User: The target is a bacterial gamma-butyrobetaine hydroxylase-like N-terminal domain-containing protein: MTENNFALFPNSLKKQGDDSLFIDWNDGHQGILGWKHLRGNCPCATCRDERDKPANPFHILKPSELVQPAPTSLVPVGHYAYRIVWNDGHDSGIYTLESLRALCQCQECIAKKTTT

The starting nanobody, numbered sequentially rather than by an antibody scheme, is: QVKLEESGGGLVQAGGSLRLSCAASGRTFDINRDGWFRQTPGKERELVAAINLPGGYTHYADSVKGRFTISRDNAKSTVYLQMNSLKPEDTAVYYCAAYIVLEDYDYWGPGTQVTVSS

Backbone model:
């Protein structure tokens, strides 16, 4: 499949309460993504490296790790992604549209992940 | 703060063309959606065309489909409305708008008059 007429894109994005992003996708899917989930799955190299490290039993939580993650800016990048600037100052994560779809936490998507 | 400024309006003969521009300044990097609206005296402002970011997804009112094209220059934070095959019914004040998701708010320009004579 080499044609791009099935490209995934959002029809709209909206805040959903204080803790989530709602996305109405062009294929009809109604997505929801928690900001905490998005922050924990930040795709930048530093965040990926931290997720791959062995657990450190002496890790002391920073004040920023005790605060509910919230975005301060949602910046479109090119035609394919958003950069999210976080309230902890982190801003190096570029979330492609495909990665946002893969991170969906709606009931349908959660059910698929638990049954597969 | 986002500030919007339309240009390109004016008087044109039926069947003619105009290109409207909307330059955005200020904190433009947060804009999720740009739109063009129009209003005639005594009527409510109606959506003409919209373009979402990133993807560039467009939407048009039925009355302008095939005649009008919205586009955006992301580097200049400028959105355009190419209006072809203009009709007297297209006469209105045209407003550009920019929507910021995290603010849940539409910013508006002051508007530009388009008059299509028969």

Where does it sit?

Reply: It covers target strands and loops around Phe9–Lys15 and Pro71–Tyr82, plus the helical residues Trp35 and Leu97. All structures and effects here come from computational prediction, not measurement.

User: With substitutions always on the nanobody, what does Val101→Ile + Leu102→Glu do?

Reply: The modelled interaction gets weaker. In CDR3, Val101 lies against the target's Leu13 and Lys14, and Leu102 against Trp35 and Pro71–Leu74. The candidate has no reliable placement. Charge probably suits that largely nonpolar patch poorly, but either substitution could be responsible.

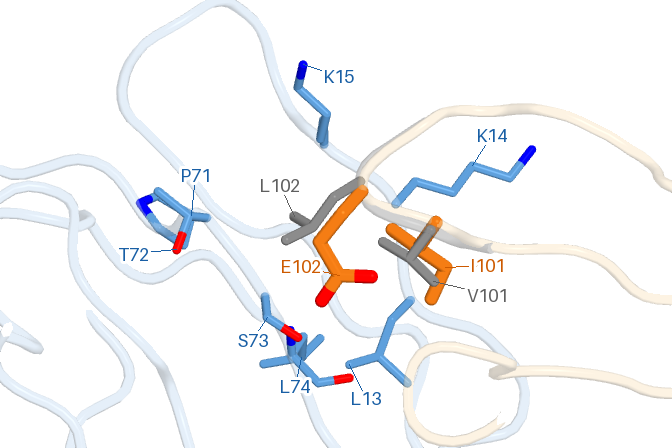
Val101→Ile + Leu102→Glu overlaid on the earlier pose near Leu13, Lys14 and Pro71–Leu74, with old side chains gray, new ones orange and target residues blue. Dashes in these pictures mark polar contacts in a single prediction; the text goes by what most predictions agree on, which may be fewer bonds.

User: And Asn52→His?

Reply: It is predicted to bind worse. CDR2's Asn52 hydrogen-bonds to the target's Asn11 backbone. Histidine's ring may not reproduce that geometry, though the resulting pose is uncertain.

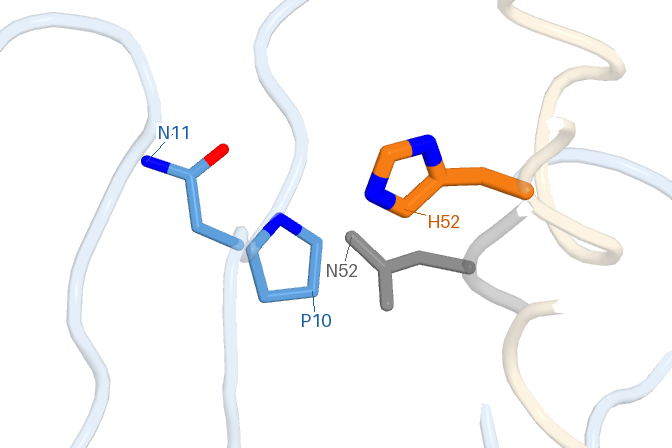
Asn52→His beside target Pro10 and Asn11.

User: What about Arg27→Asp?

Reply: The prediction is essentially unchanged, so the starting sequence remains the working design. CDR1's Arg27 only grazes target Thr72, and aspartate makes no lasting contact, suggesting little is at stake in this pose.

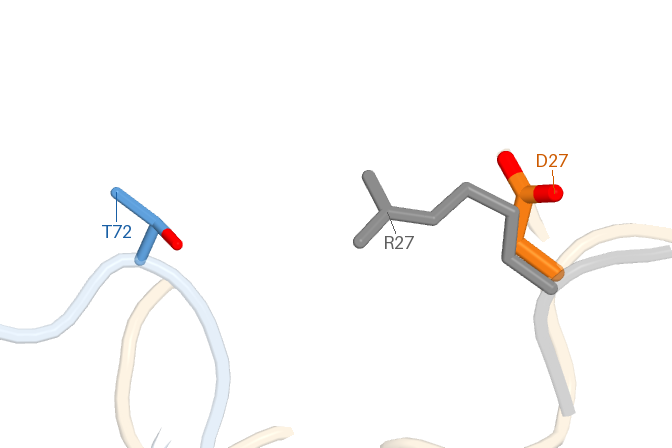
Arg27→Asp near target Thr72.

User: How does Pro54→Leu fare?

Reply: It gives a predicted loss. CDR2's Pro54 nestles against target His79–Tyr82 and Leu97. Leucine leaves the placement unresolved; proline's compact ring may both fit there and brace the loop.

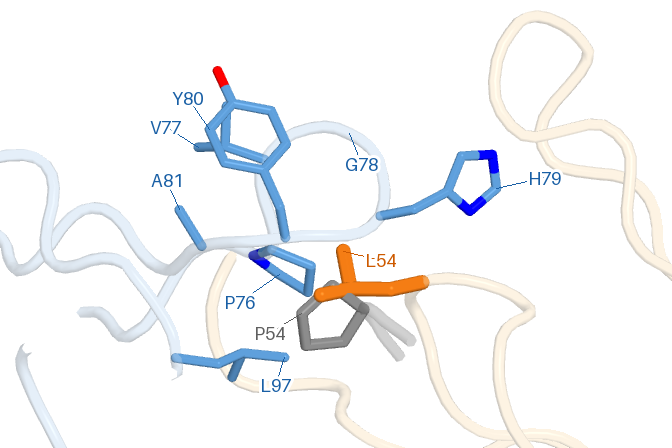
Pro54→Leu overlaid on the earlier pose near target His79–Ala81 and Leu97.

User: Next, Leu53→Val + Tyr57→Phe?

Reply: Predicted binding worsens. In CDR2, Leu53 rests on target Pro76 and hydrogen-bonds through its backbone to Tyr82, while Tyr57 meets Phe9. No dependable pose emerges to show whether the shorter side chain or the missing hydroxyl matters.

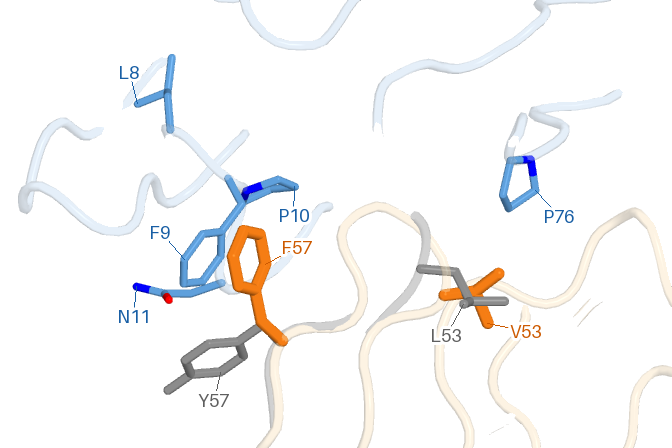
Leu53→Val + Tyr57→Phe overlaid on the earlier pose near target Phe9 and Pro76.

User: And Tyr57→Arg + Asp104→Asn?

Reply: The modelled interaction gets stronger, and this becomes the working design. Arg57 keeps the contact with target Phe9, plausibly because arginine's flat, charged end suits aromatic rings. In CDR3, Asp104 has no steady partner, whereas Asn104 brushes target Lys14. Neither substitution can be credited alone.

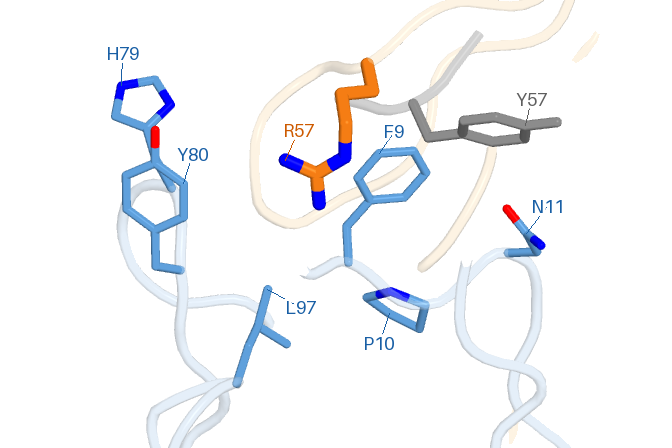
Tyr57→Arg near target Phe9 and Pro10.

User: What does Leu102→Glu do by itself?

Reply: It brings a large predicted loss and no trustworthy pose. Leu102 contacts target Lys15, Trp35 and Pro71–Leu74. Even with lysine nearby, partly burying a carboxylate likely costs too much.

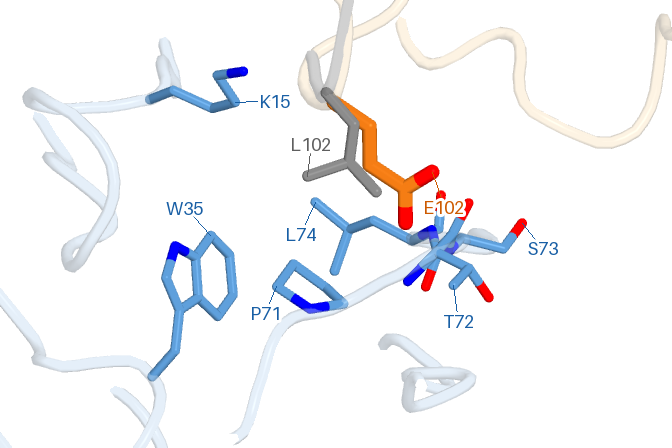
Leu102→Glu overlaid on the earlier pose near target Lys15, Trp35 and Pro71–Leu74.

User: How about Asn32→Gln + Val101→Ile?

Reply: This candidate is predicted to bind far worse. CDR1's Asn32 skims target Leu74, Pro76 and Tyr82, while Val101 meets Leu13, Lys14 and Leu74. Both replacements are larger, so crowding is possible, but the pose is too uncertain to tell.

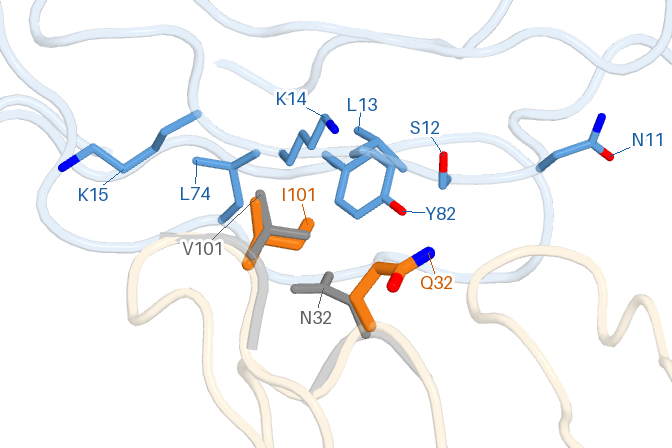
Asn32→Gln + Val101→Ile near target Leu13, Lys14, Leu74 and Tyr82.

User: And Leu53→Trp?

Reply: That is a predicted gain, and Trp53 joins the working design. Like leucine, it lies on target Pro76 and keeps the backbone hydrogen bond to Tyr82. With the partners unchanged, the likely benefit is a broad aromatic face covering the proline ring.

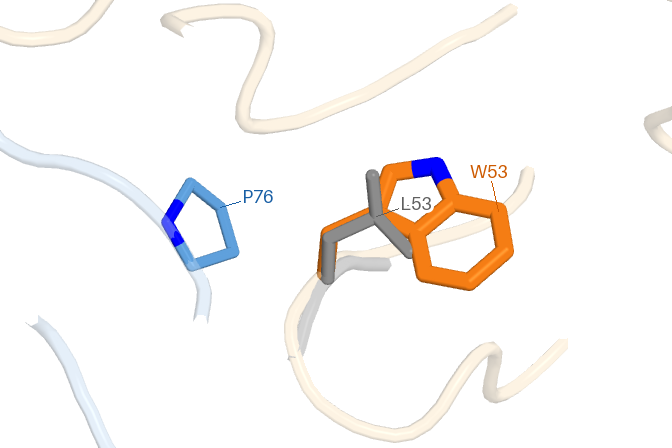
Leu53→Trp against target Pro76.

User: What happens with Tyr99→Phe + Leu102→Gly?

Reply: The modelled interaction gets much weaker, with no settled placement. CDR3's Tyr99 hydrogen-bonds to the target's Leu13 backbone, and phenylalanine lacks its hydroxyl. Glycine removes the side chain lying against Trp35 and Pro71–Leu74. Either loss could matter.

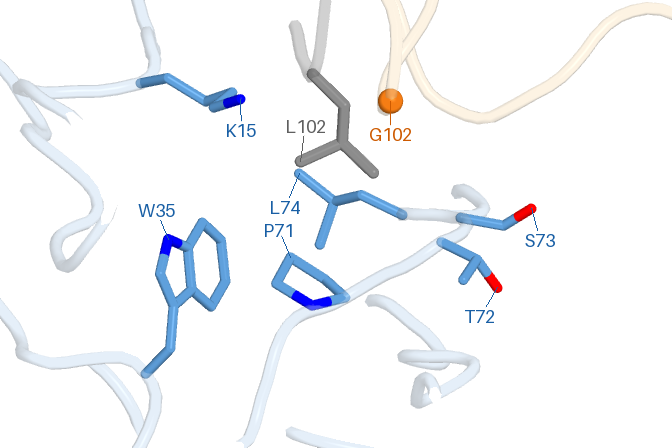
Leu102→Gly overlaid on the earlier pose near target Trp35 and Pro71–Leu74.

User: And Asp30→Ser?

Reply: Predicted binding is far worse. CDR1's Asp30 hydrogen-bonds to target Ser73. Serine is shorter and uncharged, so it may fail to replace that link, although its pose is unreliable.

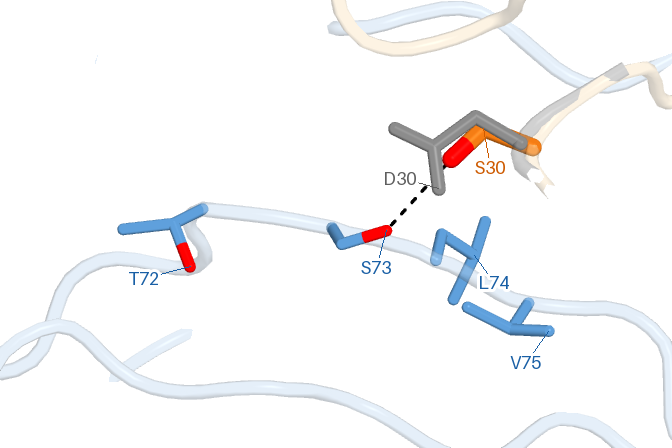
Asp30→Ser near target Thr72–Val75.

User: What of Trp53→Ile + Tyr99→Leu?

Reply: A large predicted loss follows. The pair removes the aromatic cover over target Pro76 and the hydroxyl available to Leu13's backbone. The candidate cannot be placed with confidence, and the two effects are inseparable.

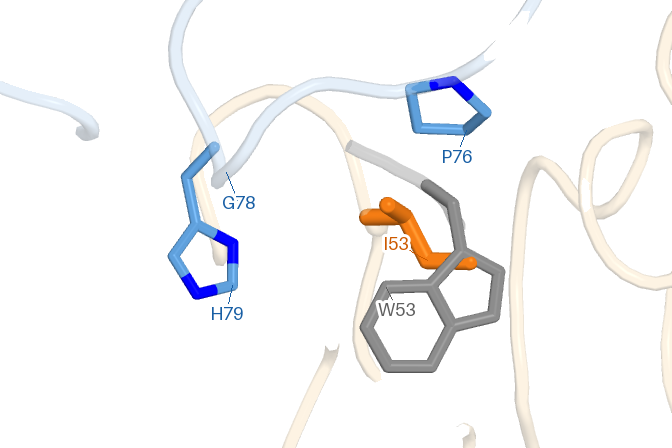
Trp53→Ile near target Pro76, Gly78 and His79.

User: How does Pro54→Leu behave alongside Trp53?

Reply: It is predicted to bind much worse. Proline contacts target Pro76, His79, Tyr80 and Tyr82. Leucine keeps both tyrosines but trades the others for Pro10, Leu13, Ala81 and Leu97. Nanobody Asn52 gains a hydrogen bond to Asn11's backbone, while Trp53's backbone bond switches from Tyr82 to His79. The loop seems to be displaced, and the new contacts do not compensate.

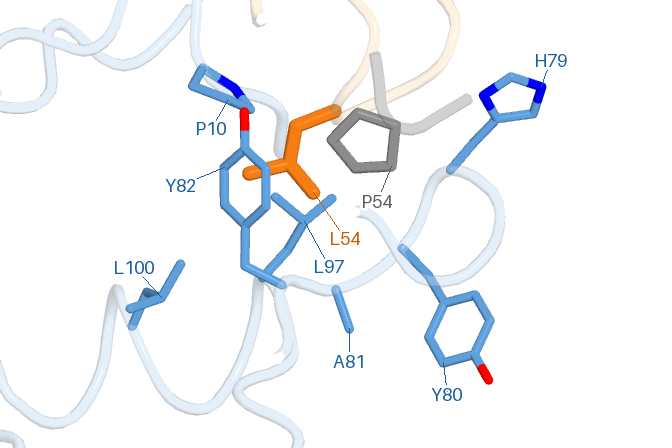
Pro54→Leu among target Pro10, His79–Tyr82 and Leu97.

User: And Asp30→Arg + Arg57→Gln?

Reply: The modelled interaction weakens sharply, leaving the pose in doubt. One substitution reverses the charge facing target Ser73; the other removes the charge against Phe9. Which hurts more is unclear.

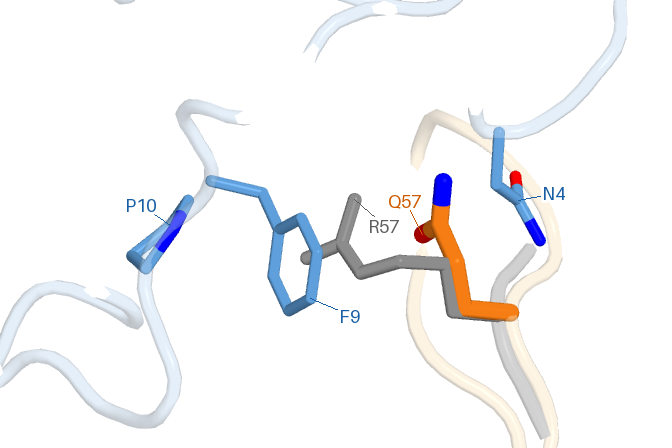
Arg57→Gln overlaid on the earlier pose near target Phe9 and Pro10.

User: What about Asn32→Ile + Asn52→Ile?

Reply: The pair is predicted to bind better and enters the working design. Where Asn32 makes only glancing contacts, Ile32 settles against target Leu13 and Pro76. Ile52, like the asparagine, lightly touches Asn11, and also grazes Pro10. Nanobody Pro54 gains target Leu97, while Gly55 loses its backbone hydrogen bond with His79. Better nonpolar packing at 32 is a plausible cause, but is not isolated.

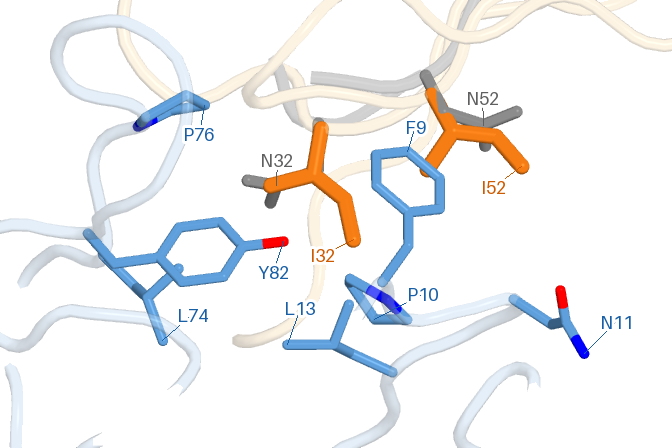
Asn32→Ile + Asn52→Ile near target Pro10, Asn11, Leu13 and Pro76.

User: And Arg57→His + Leu102→Glu?

Reply: The predicted loss is large. His57 still meets target Phe9. Glu102 keeps Thr72 and Ser73 and hydrogen-bonds to Leu74's backbone, but gives up Trp35 and Pro71. Other CDR3 contacts go too: Val101's with Leu74, and the hydrogen bonds from Tyr99 and Asn104 to the backbones of Leu13 and Lys15. Given its effect alone, glutamate is the likelier cause.

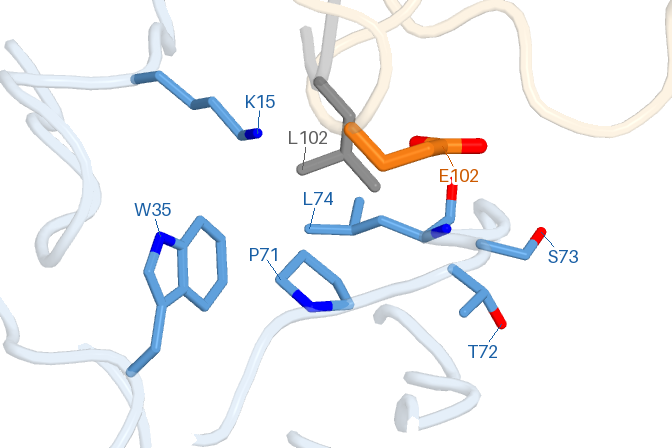
Leu102→Glu near target Trp35 and Pro71–Leu74.

User: How does Trp53→Tyr + Gly55→His fare?

Reply: Predicted binding holds about level, so the working design stays. Tyr53 preserves the contact with target Pro76 and the backbone bond to Tyr82. Gly55 only skirts Gly78 and His79, whereas His55 lies against Phe9 and forms a backbone hydrogen bond with His79. These additions bring no net benefit in this pairing.

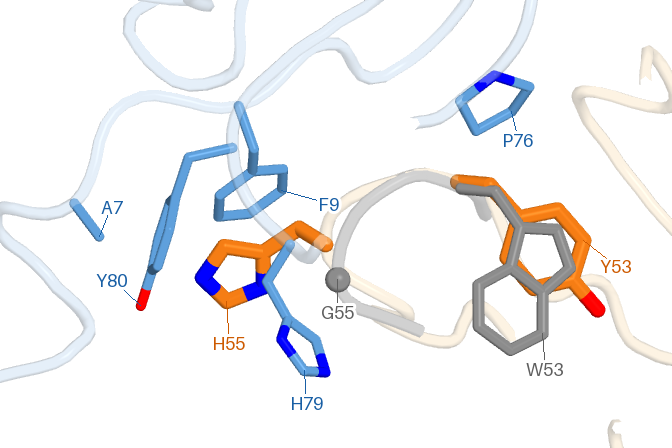
Trp53→Tyr + Gly55→His near target Phe9, Pro76 and His79.

User: Which design is best overall?

Reply: The one carrying Asn32→Ile + Asn52→Ile + Leu53→Trp + Tyr57→Arg + Asp104→Asn. It is predicted to bind far better than the start, with moderate confidence in the interface: QVKLEESGGGLVQAGGSLRLSCAASGRTFDIIRDGWFRQTPGKERELVAAIIWPGGRTHYADSVKGRFTISRDNAKSTVYLQMNSLKPEDTAVYYCAAYIVLENYDYWGPGTQVTVSS

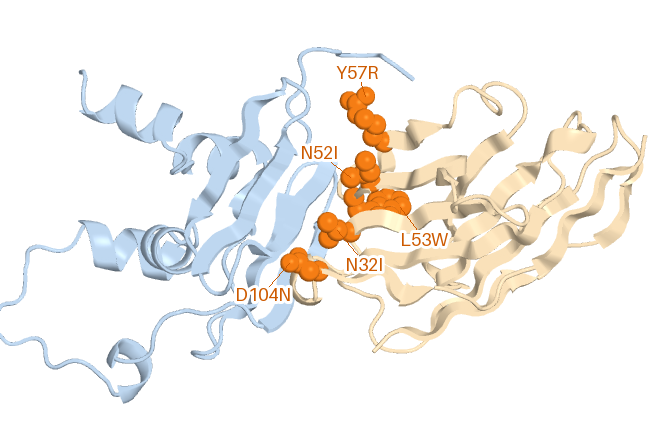
The final complex, with the target pale blue, the nanobody pale orange and side chains differing from the start as orange spheres.

User: So what does this target want from a binder?

Reply: The predictions favor nonpolar contacts backed by hydrogen bonds. The clearest preferences are nanobody Leu102 against target Trp35 and Pro71–Leu74, Pro54 against His79–Tyr82 and Leu97, and tryptophan at 53 over Pro76, where tyrosine may also serve. Asp30 is worth keeping, though in the final model it lies against Val75 with nanobody Phe29, while Arg27 hydrogen-bonds to Ser73 and the Thr72 backbone.

Evidence from paired substitutions supports Ile32 against target Leu13 and Pro76, Ile52 near Asn11, Arg57 on Phe9, Val101 beside Leu13, and Tyr99 and Asn104 bonding to the Leu13 and Lys15 backbones.

The predictions argue against glutamate at 102, leucine at 54, serine at 30 and histidine at 52. Valine or isoleucine at 53 and isoleucine at 101 are suspect, but appear only in pairs.